Mutational analysis of a minibinder against a bacterial cytoplasmic protein

The target is a cytoplasmic protein from Bacteria candidate phyla.

Target sequence: MSSMNPADLKMDAASLYREEVYTDRKIGTIRVMTPVTALGGPDSSRPVVYIGETQLLTSGGLLPLAFQIEAATLAEAVEKFAAGASEAVERTRREIERLHREASSSIITPDRIPGGFDPMGGPGGMPPGGKIRLR

Starting binder sequence: GKLQLFIVKVEIEIENPDGSVETEEKYILYPYEIPGETLTEEELEEMLPEVRRLLLEHYRKNGLIPPERIRRIKVELLEILELPEDQ

Co-folded model of the target and the binder:
């Protein structure tokens, strides 16, 4: 008996977007998601979505980051990119720090660490001055 | 010290199966806490090799580019940005 039902892979026609990717070839990319109908025409009932994307180097390697930018135009999304990226970096670092404290206080298996991220802020990685670095 | 966000340019030289060489550019963010108030030349000289080492480990672990095809990784610090303190 097949374990795969074709309907489990059905694309949601009501959720379609046309995506355009813009990059400054430096800080990252902005993905502009313009809602469209199933026929490919404009769908004014849904907002345009702007997603900022960048890569963060951690002690566990490169971690792709994506964050929604609240904007009405590409120009506004560009202006807001740095703030969004900084917030995403800090949010990611806090989550890694939290997981590292939990791992240090108990015996856990690697596959139980959320997100599959290596907790590279481990013992001996504590920086002078107190805060955990993502190295 | 102050936590800062380093924008690092990375150039990866890749040897293709046909023997040709391609260079890929990527830009990454690297968080680093500066022990003092400013980054010293000594700290910079220590940081860039560490970035290169972490990138090599990343590519080896993830198999994105077979390690034998990576001829060199060049790293260059472009900018240092302060992270907002209220995050």
């Amino acid at each position: 008996m097949s374990s795969m039902n074709p309907a489990d892979l059905k694309m949601d026609a009501a959720s379609l977007y046309r995506e355009e990717v813009y990059t400054d070839r430096k800080i990252g990319t902005i993905r502009v998601m313009t809602p469209v109908t199933a026929l490919g025409g404009p769908d004014s009932s849904r907002p345009v979505v702007y997603i900022g994307e960048t890569q963060l180097l951690t002690s566990g390697g490169l971690l792709p980051l994506a964050f929604q930018i609240e904007a009405a135009t590409l120009a506004e999304a560009v202006e807001k990119f740095a703030a969004g990226a900084s917030e995403a970096v800090e949010r990611t670092r806090r989550e890694i720090e939290r997981l590292h404290r939990e791992a240090s206080s108990s015996i856990i298996t690697p596959d139980r660490i959320p997100g599959g991220f290596d907790p590279m802020g481990g013992p001996g990685g504590m920086p002078p001055g107190g805060k955990i670095r993502l190295r | 010290g102050k936590l800062q966000l380093f924008i690092v340019k990375v150039e990866i030289e890749i040897e293709n199966p046909d023997g040709s060489v391609e260079t890929e550019e990527k830009y990454i963010l690297y968080p680093y806490e500066i022990p003092g108030e400013t980054l010293t030349e000594e700290e910079l000289e220590e940081m860039l090799p560490e970035v290169r080492r972490l990138l090599l480990e990343h590519y080896r672990k993830n198999g994105l580019i077979p390690p034998e095809r990576i001829r060199r990784i060049k790293v260059e610090l472009l900018e240092i940005l302060e992270l907002p303190e209220d995050q």

All structures and binding outcomes described here are computed predictions, not measurements.

Step 1. Introducing Tyr27Ile into the starting design yields a weaker predicted binder. Tyr27, on the binder's second strand, lies against target Arg25 and Lys26 and hydrogen-bonds to the Arg25 backbone. Isoleucine instead contacts target Lys26 and Ile27, the binder shifts, and its Glu79 loses a salt bridge to target Lys26. The site may prefer a broad aromatic ring, and the starting design remains the current lead.

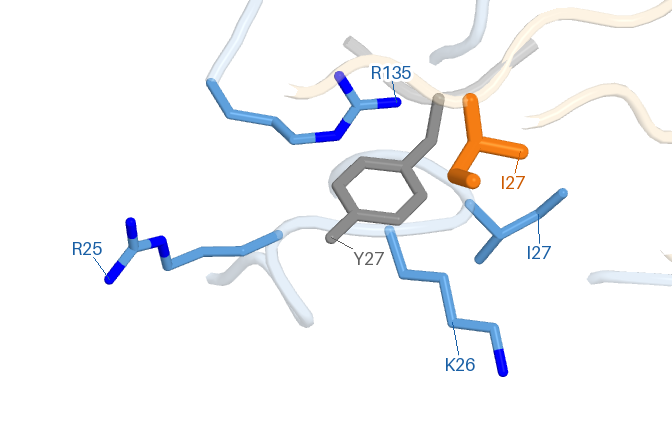
Tyr27Ile near target Arg25, Lys26 and Ile27, with the old side chain gray, the new one orange and target residues blue. In every panel, a dashed line is a polar contact in that particular model; the text counts only contacts that most of the models share.

Step 2. Judged against the current lead, the Glu79Leu variant's predicted hold on the target is far looser. Glu79, on the binder's third strand, rests against target Lys26 and pairs with its charge. With leucine, no reliable binding arrangement emerges, suggesting that a hydrophobic residue is poorly suited beside this lysine.

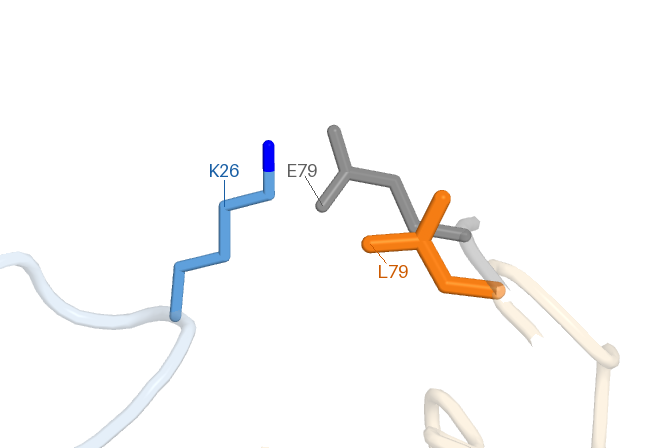
Glu79Leu beside target Lys26.

Step 3. On balance, the Lys61Arg mutant appears neutral in the prediction. Lys61, on the binder's first helix, has no consistent target contact, whereas arginine hydrogen-bonds to the backbone of target Gly60. The bond brings no evident gain, perhaps because it merely replaces one to water, and lysine is kept.

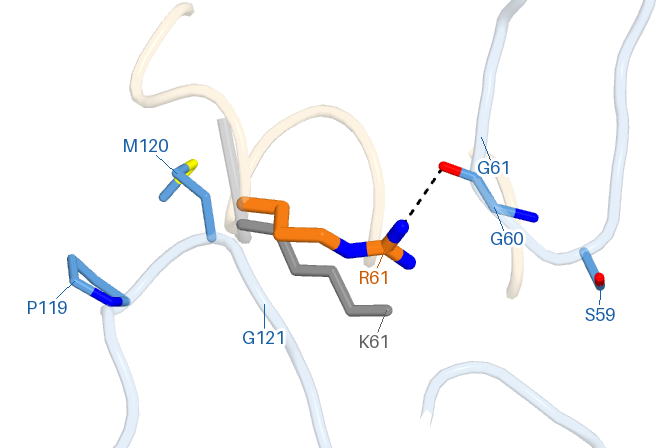
Lys61Arg near target Ser59, Gly60 and Gly61, with the old binder overlaid on the new pose.

Step 4. According to the structural model, Glu33Ala decreases binding to the target. Glu33, on the binder's second strand, only grazes target Arg133, and alanine makes no lasting contact. Binder Pro84 also parts from target Ser86. Loss of a weak attraction between glutamate and arginine may contribute.

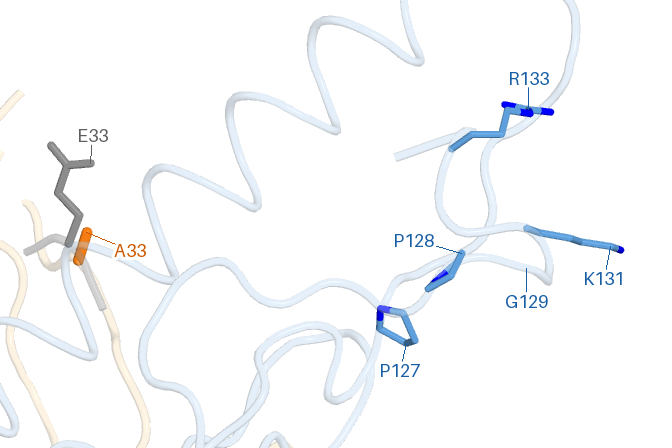
Glu33Ala near target Lys131 and Arg133.

Step 5. Leu29Glu, when placed in the current lead, shifts predicted binding sharply for the worse. Binder Leu29 sits against target Thr54 and Leu56, while its backbone hydrogen-bonds to those of target Gln55 and Leu57, as in a β-sheet. The mutant cannot be placed confidently on the target, probably because burying a charge beside the paired strands is costly.

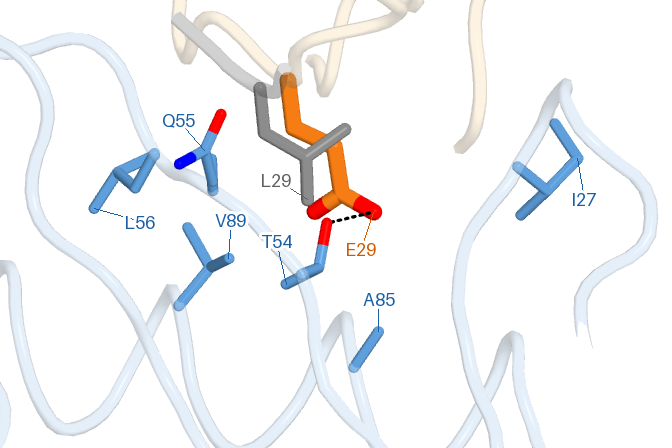
Leu29Glu among target Ile27, Thr54, Gln55 and Leu56.

Step 6. Introducing Tyr27Trp yields a stronger predicted binder, which becomes the current lead. Tryptophan gives up tyrosine's contacts with target Arg25, lies against target Lys26 and Ile27, and forms a backbone-to-backbone hydrogen bond with that lysine. The binder's own Lys26 gains a hydrogen bond to target Gln55, and binder Leu29 reaches target Ile27. The larger ring plausibly seats the strand better. Binder Glu79 loses its salt bridge, so that bridge alone seems unlikely to explain step 2.

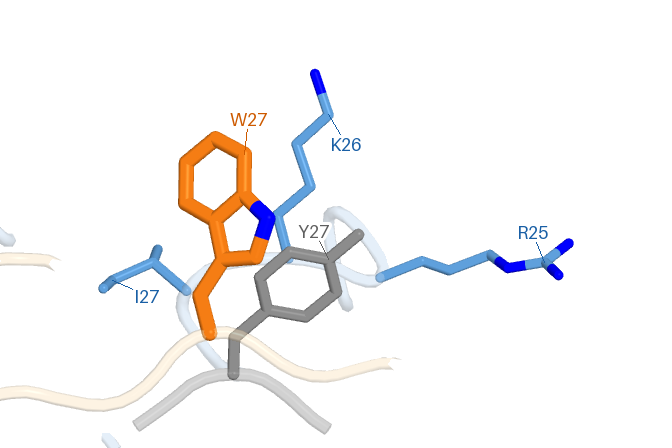
Tyr27Trp beside target Arg25, Lys26 and Ile27.

Step 7. Relative to the current lead, the Tyr30Trp variant's modelled hold is much looser. Both rings contact target Leu57 from the binder's second strand, and the only loss is between binder Leu29 and target Ile27. The contacts hardly explain so large a decline, although tryptophan may be too bulky here.

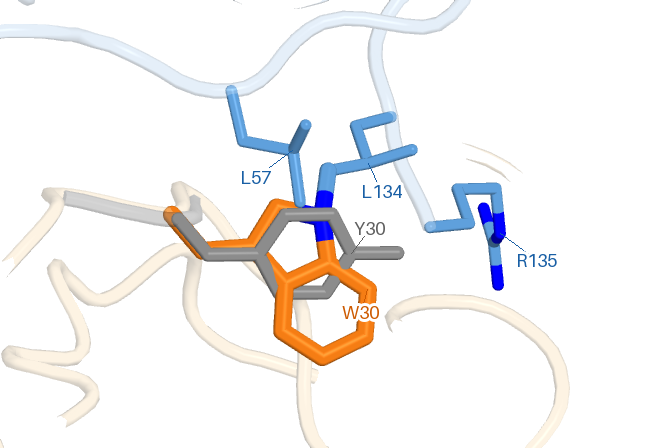
Tyr30Trp near target Leu57, Leu134 and Arg135.

Step 8. The Pro31Val mutant looks like an improvement in the prediction and is carried forward. Binder Pro31 rests on target Leu56, whereas valine only brushes target Leu56, Val89, Leu134 and Arg135. Binder Leu29 and Leu83 lose contact with target Ile27 and Ser86, respectively. The contacts do not account for the gain, but valine's preference for β-structure may steady the second strand.

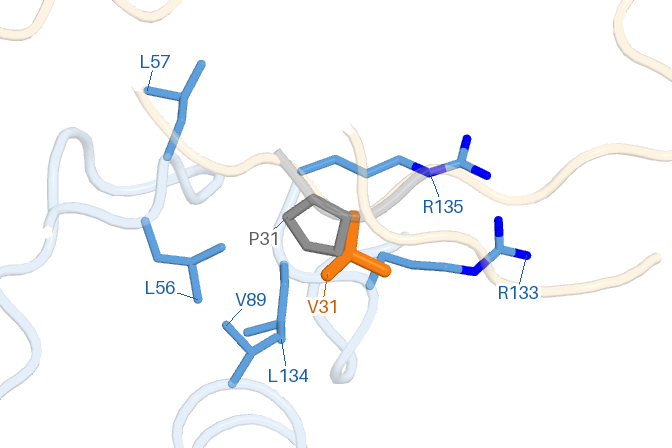
Pro31Val among target Leu56, Val89, Leu134 and Arg135.

Step 9. According to the model, Ile28Leu/Tyr30Phe/Ile80Val decreases binding. Binder position 28 keeps target Leu62 but loses Leu57, position 30 keeps target Leu57 but loses Arg135, and position 80 has no stable contact either way. The binder shifts, and its Lys26 no longer bonds to target Gln55. Poorer packing along the second strand is a plausible cause, though no single mutation can be blamed.

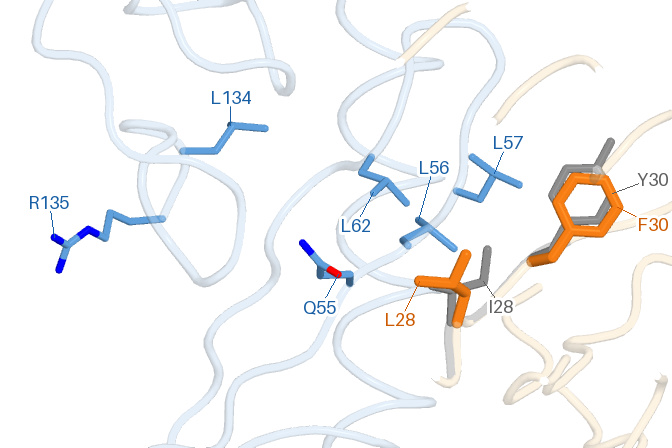
Ile28Leu and Tyr30Phe near target Leu57, Leu62 and Arg135.

Step 10. Leu55Thr, when placed in the current lead, shifts computed binding very unfavorably. Leu55 extends from the binder's first helix onto target Leu57 and Leu62. Threonine gives no dependable complex, presumably because a shorter, polar side chain cannot cover this hydrophobic pair.

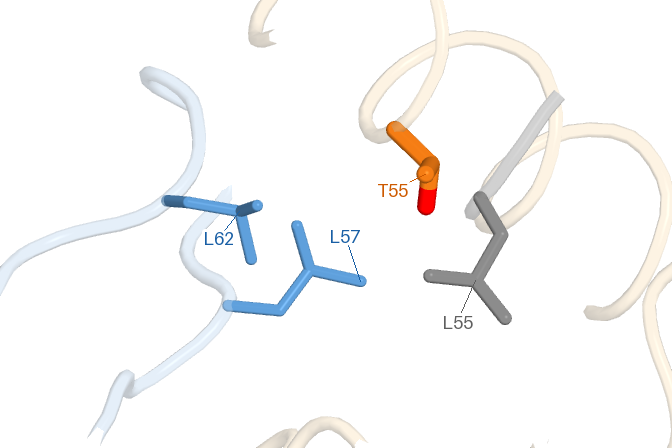
Leu55Thr beside target Leu57 and Leu62.

Step 11. With Leu39Ile/Ile80Val/Gln87Asn, the design ends up a stronger predicted binder, and all three mutations enter the current lead. Binder positions 39, in a loop, and 80, on the third strand, have no persistent target contact before or after. The binder's terminal Gln87 loses a marginal contact with target Arg94 on becoming asparagine. The contacts leave the gain unexplained, and it cannot be assigned to any one mutation.

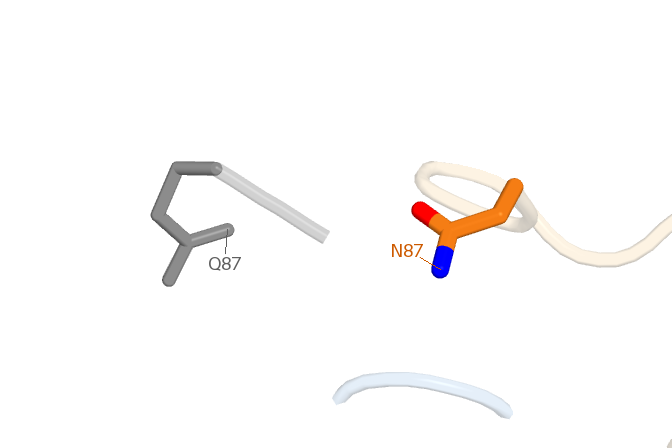
Gln87Asn, with the old binder overlaid on the new pose and no target residue close enough to draw.

Step 12. Judged against this lead, the Lys61Arg variant's predicted hold is neither firmer nor looser. Lysine now skims target Gly60, and arginine again hydrogen-bonds to that residue's backbone. As in step 3, the extra bond appears to add little, and lysine stays.

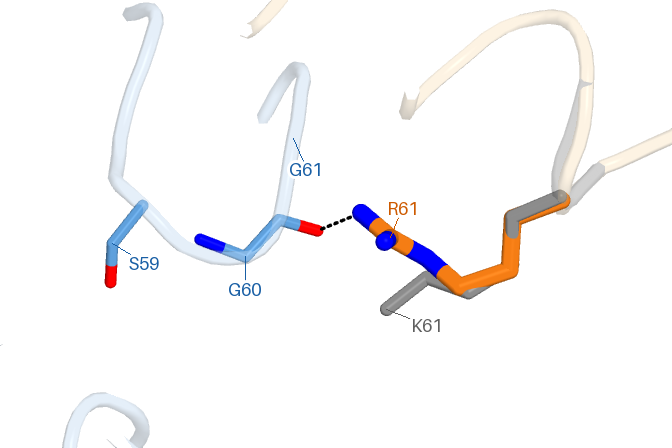
Lys61Arg beside target Ser59, Gly60 and Gly61, with the old binder superposed on the new pose.

Step 13. The Glu13Asp mutant looks equivalent to the current lead in the prediction and is not retained. Neither side chain engages the target from this position on the binder's first strand, and the charge is preserved.

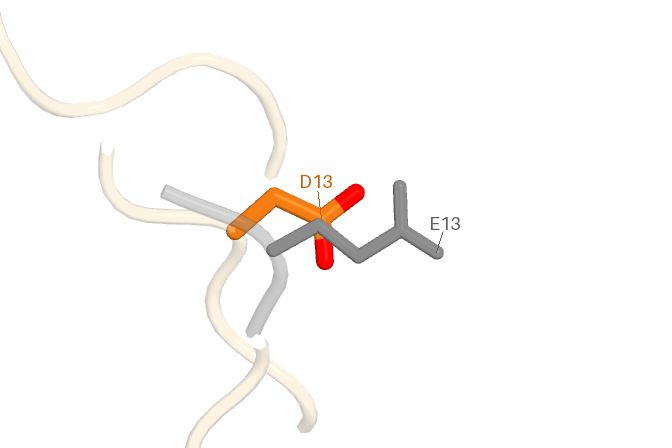
Glu13Asp, with no target residue near enough to show.

Step 14. The structural model indicates that Leu5Phe/Leu29Ile/Leu54Glu greatly decreases binding. In the current lead, binder Leu5 contacts target Ser86 and Val89, binder Leu29 pairs with the target strand and rests on its Leu56, and binder Leu54 covers target Leu57 and Ser59. The mutant has no well-defined bound position. Added bulk, altered branching or a charge beside target Leu57 could each be responsible.

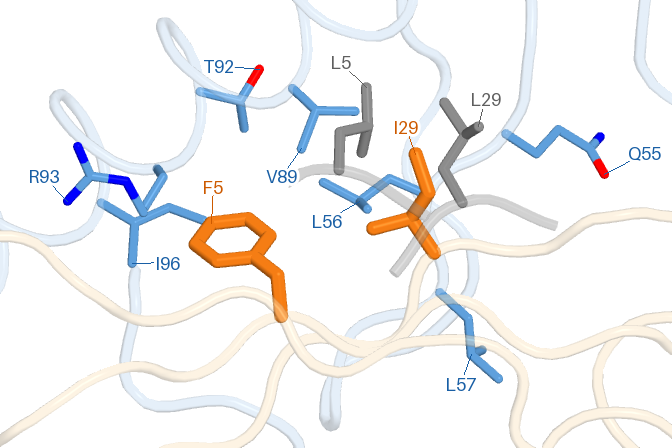
Leu29Ile and Leu5Phe near target Gln55, Leu56, Leu57 and Val89.

Step 15. Trp27Tyr, when placed in the current lead, shifts predicted binding unfavorably. Tyrosine recovers its contacts with target Arg25 but gives up the backbone bond to target Lys26 and the packing against target Ile27, which binder Ile7 now touches. The reversal supports the inference that tryptophan fits this loop better, even after the intervening mutations.

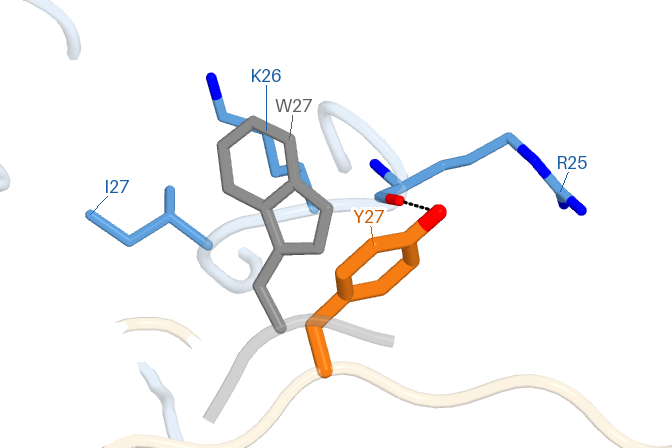
Trp27Tyr beside target Arg25, Lys26 and Ile27.

Step 16. With Lys26Gln/Lys61Arg/Asp86His, the design is expected to bind much like the current lead, which is kept. Binder Gln26 preserves the hydrogen bond to target Gln55, suggesting that this bond needs no charge. Binder Arg61 again bonds to target Gly60, and binder His86 adds packing and a hydrogen bond to target Arg94, where aspartate had no stable contact. Together these additions bring no net predicted benefit.

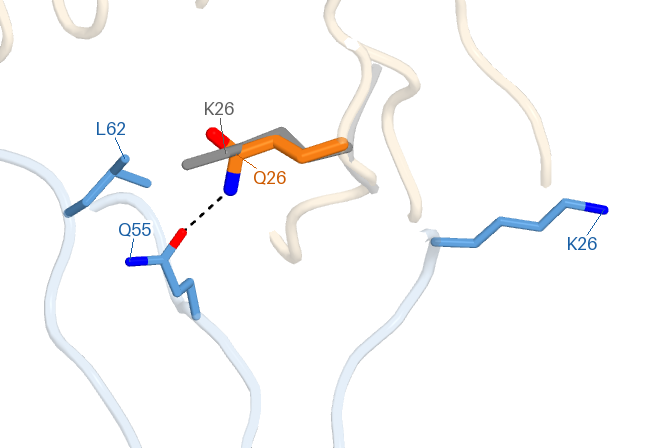
Binder Lys26Gln near target Lys26, Gln55 and Leu62.

Step 17. On its own, the Asp86His mutant appears neutral in the prediction and is not adopted. Histidine now only grazes target Glu90 and Arg94. Its closer contact in step 16 does not recur, perhaps because the binder's tail is mobile.

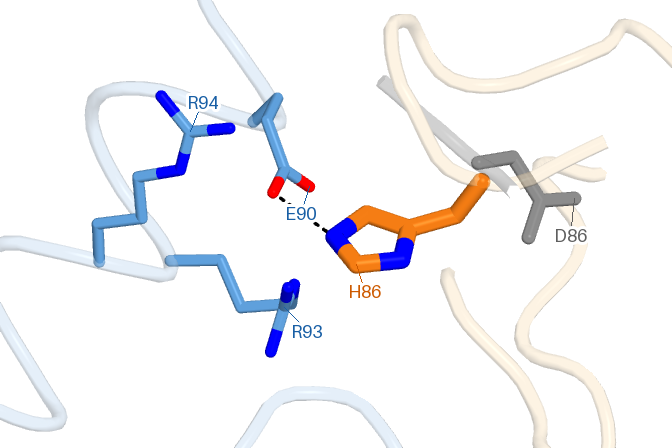
Asp86His near target Glu90, Arg93 and Arg94, with the old binder overlaid on the new pose.

Step 18. According to the model, His58Arg greatly decreases binding. His58, on the binder's first helix, nestles against target Gly61 and Leu62 and hydrogen-bonds to the Leu62 backbone. Arginine loses the bond and makes only glancing contact with both residues. The compact ring probably combines packing and hydrogen bonding in a way that a long, flexible side chain cannot.

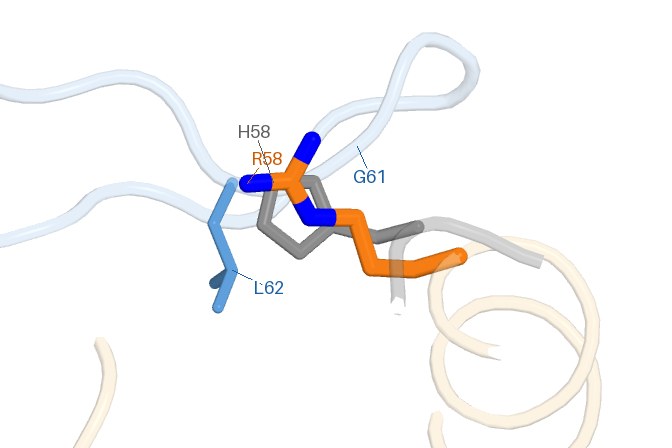
His58Arg beside target Gly61 and Leu62.

The best design overall comes from step 11. It carries Tyr27Trp/Pro31Val/Leu39Ile/Ile80Val/Gln87Asn and is predicted to bind far better than the starting design, with a confidently modelled interface.

Final binder sequence: GKLQLFIVKVEIEIENPDGSVETEEKWILYVYEIPGETITEEELEEMLPEVRRLLLEHYRKNGLIPPERIRRIKVELLEVLELPEDN

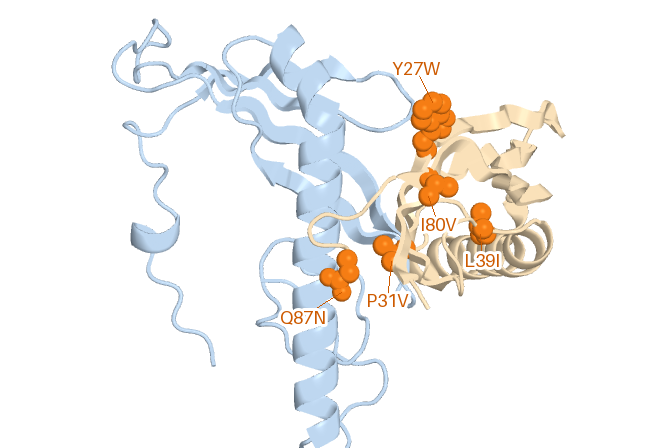
The final complex, with the target pale blue, the binder pale orange and side chains that differ from the start shown as orange spheres.

The predictions favor a binder that pairs its second strand with target Gln55 to Leu57 and covers the neighboring leucines with hydrophobic side chains. Binder Leu29 supplies the backbone pairing and rests on target Leu56. Binder Ile28, Tyr30, Val51, Leu54 and Leu55 surround target Leu57, with Ile28 and Leu55 also covering target Leu62. Around this core, the favored binder residues are tryptophan at 27, against target Lys26 and Ile27, histidine at 58, against target Gly61 and Leu62, and valine rather than proline at 31. Binder Leu3, Leu5, Leu83 and Pro84 add packing along the target helix from Ser86 to Arg93.

The predictions disfavor charge at binder position 29, a small polar residue at 55, tryptophan at 30, arginine at 58, and the nonpolar replacements tried for Glu33 and Glu79. Extra peripheral hydrogen bonds from positions 61 and 86 bring no clear computed gain, so preserving the fit of the core appears to matter more than adding contacts at its rim.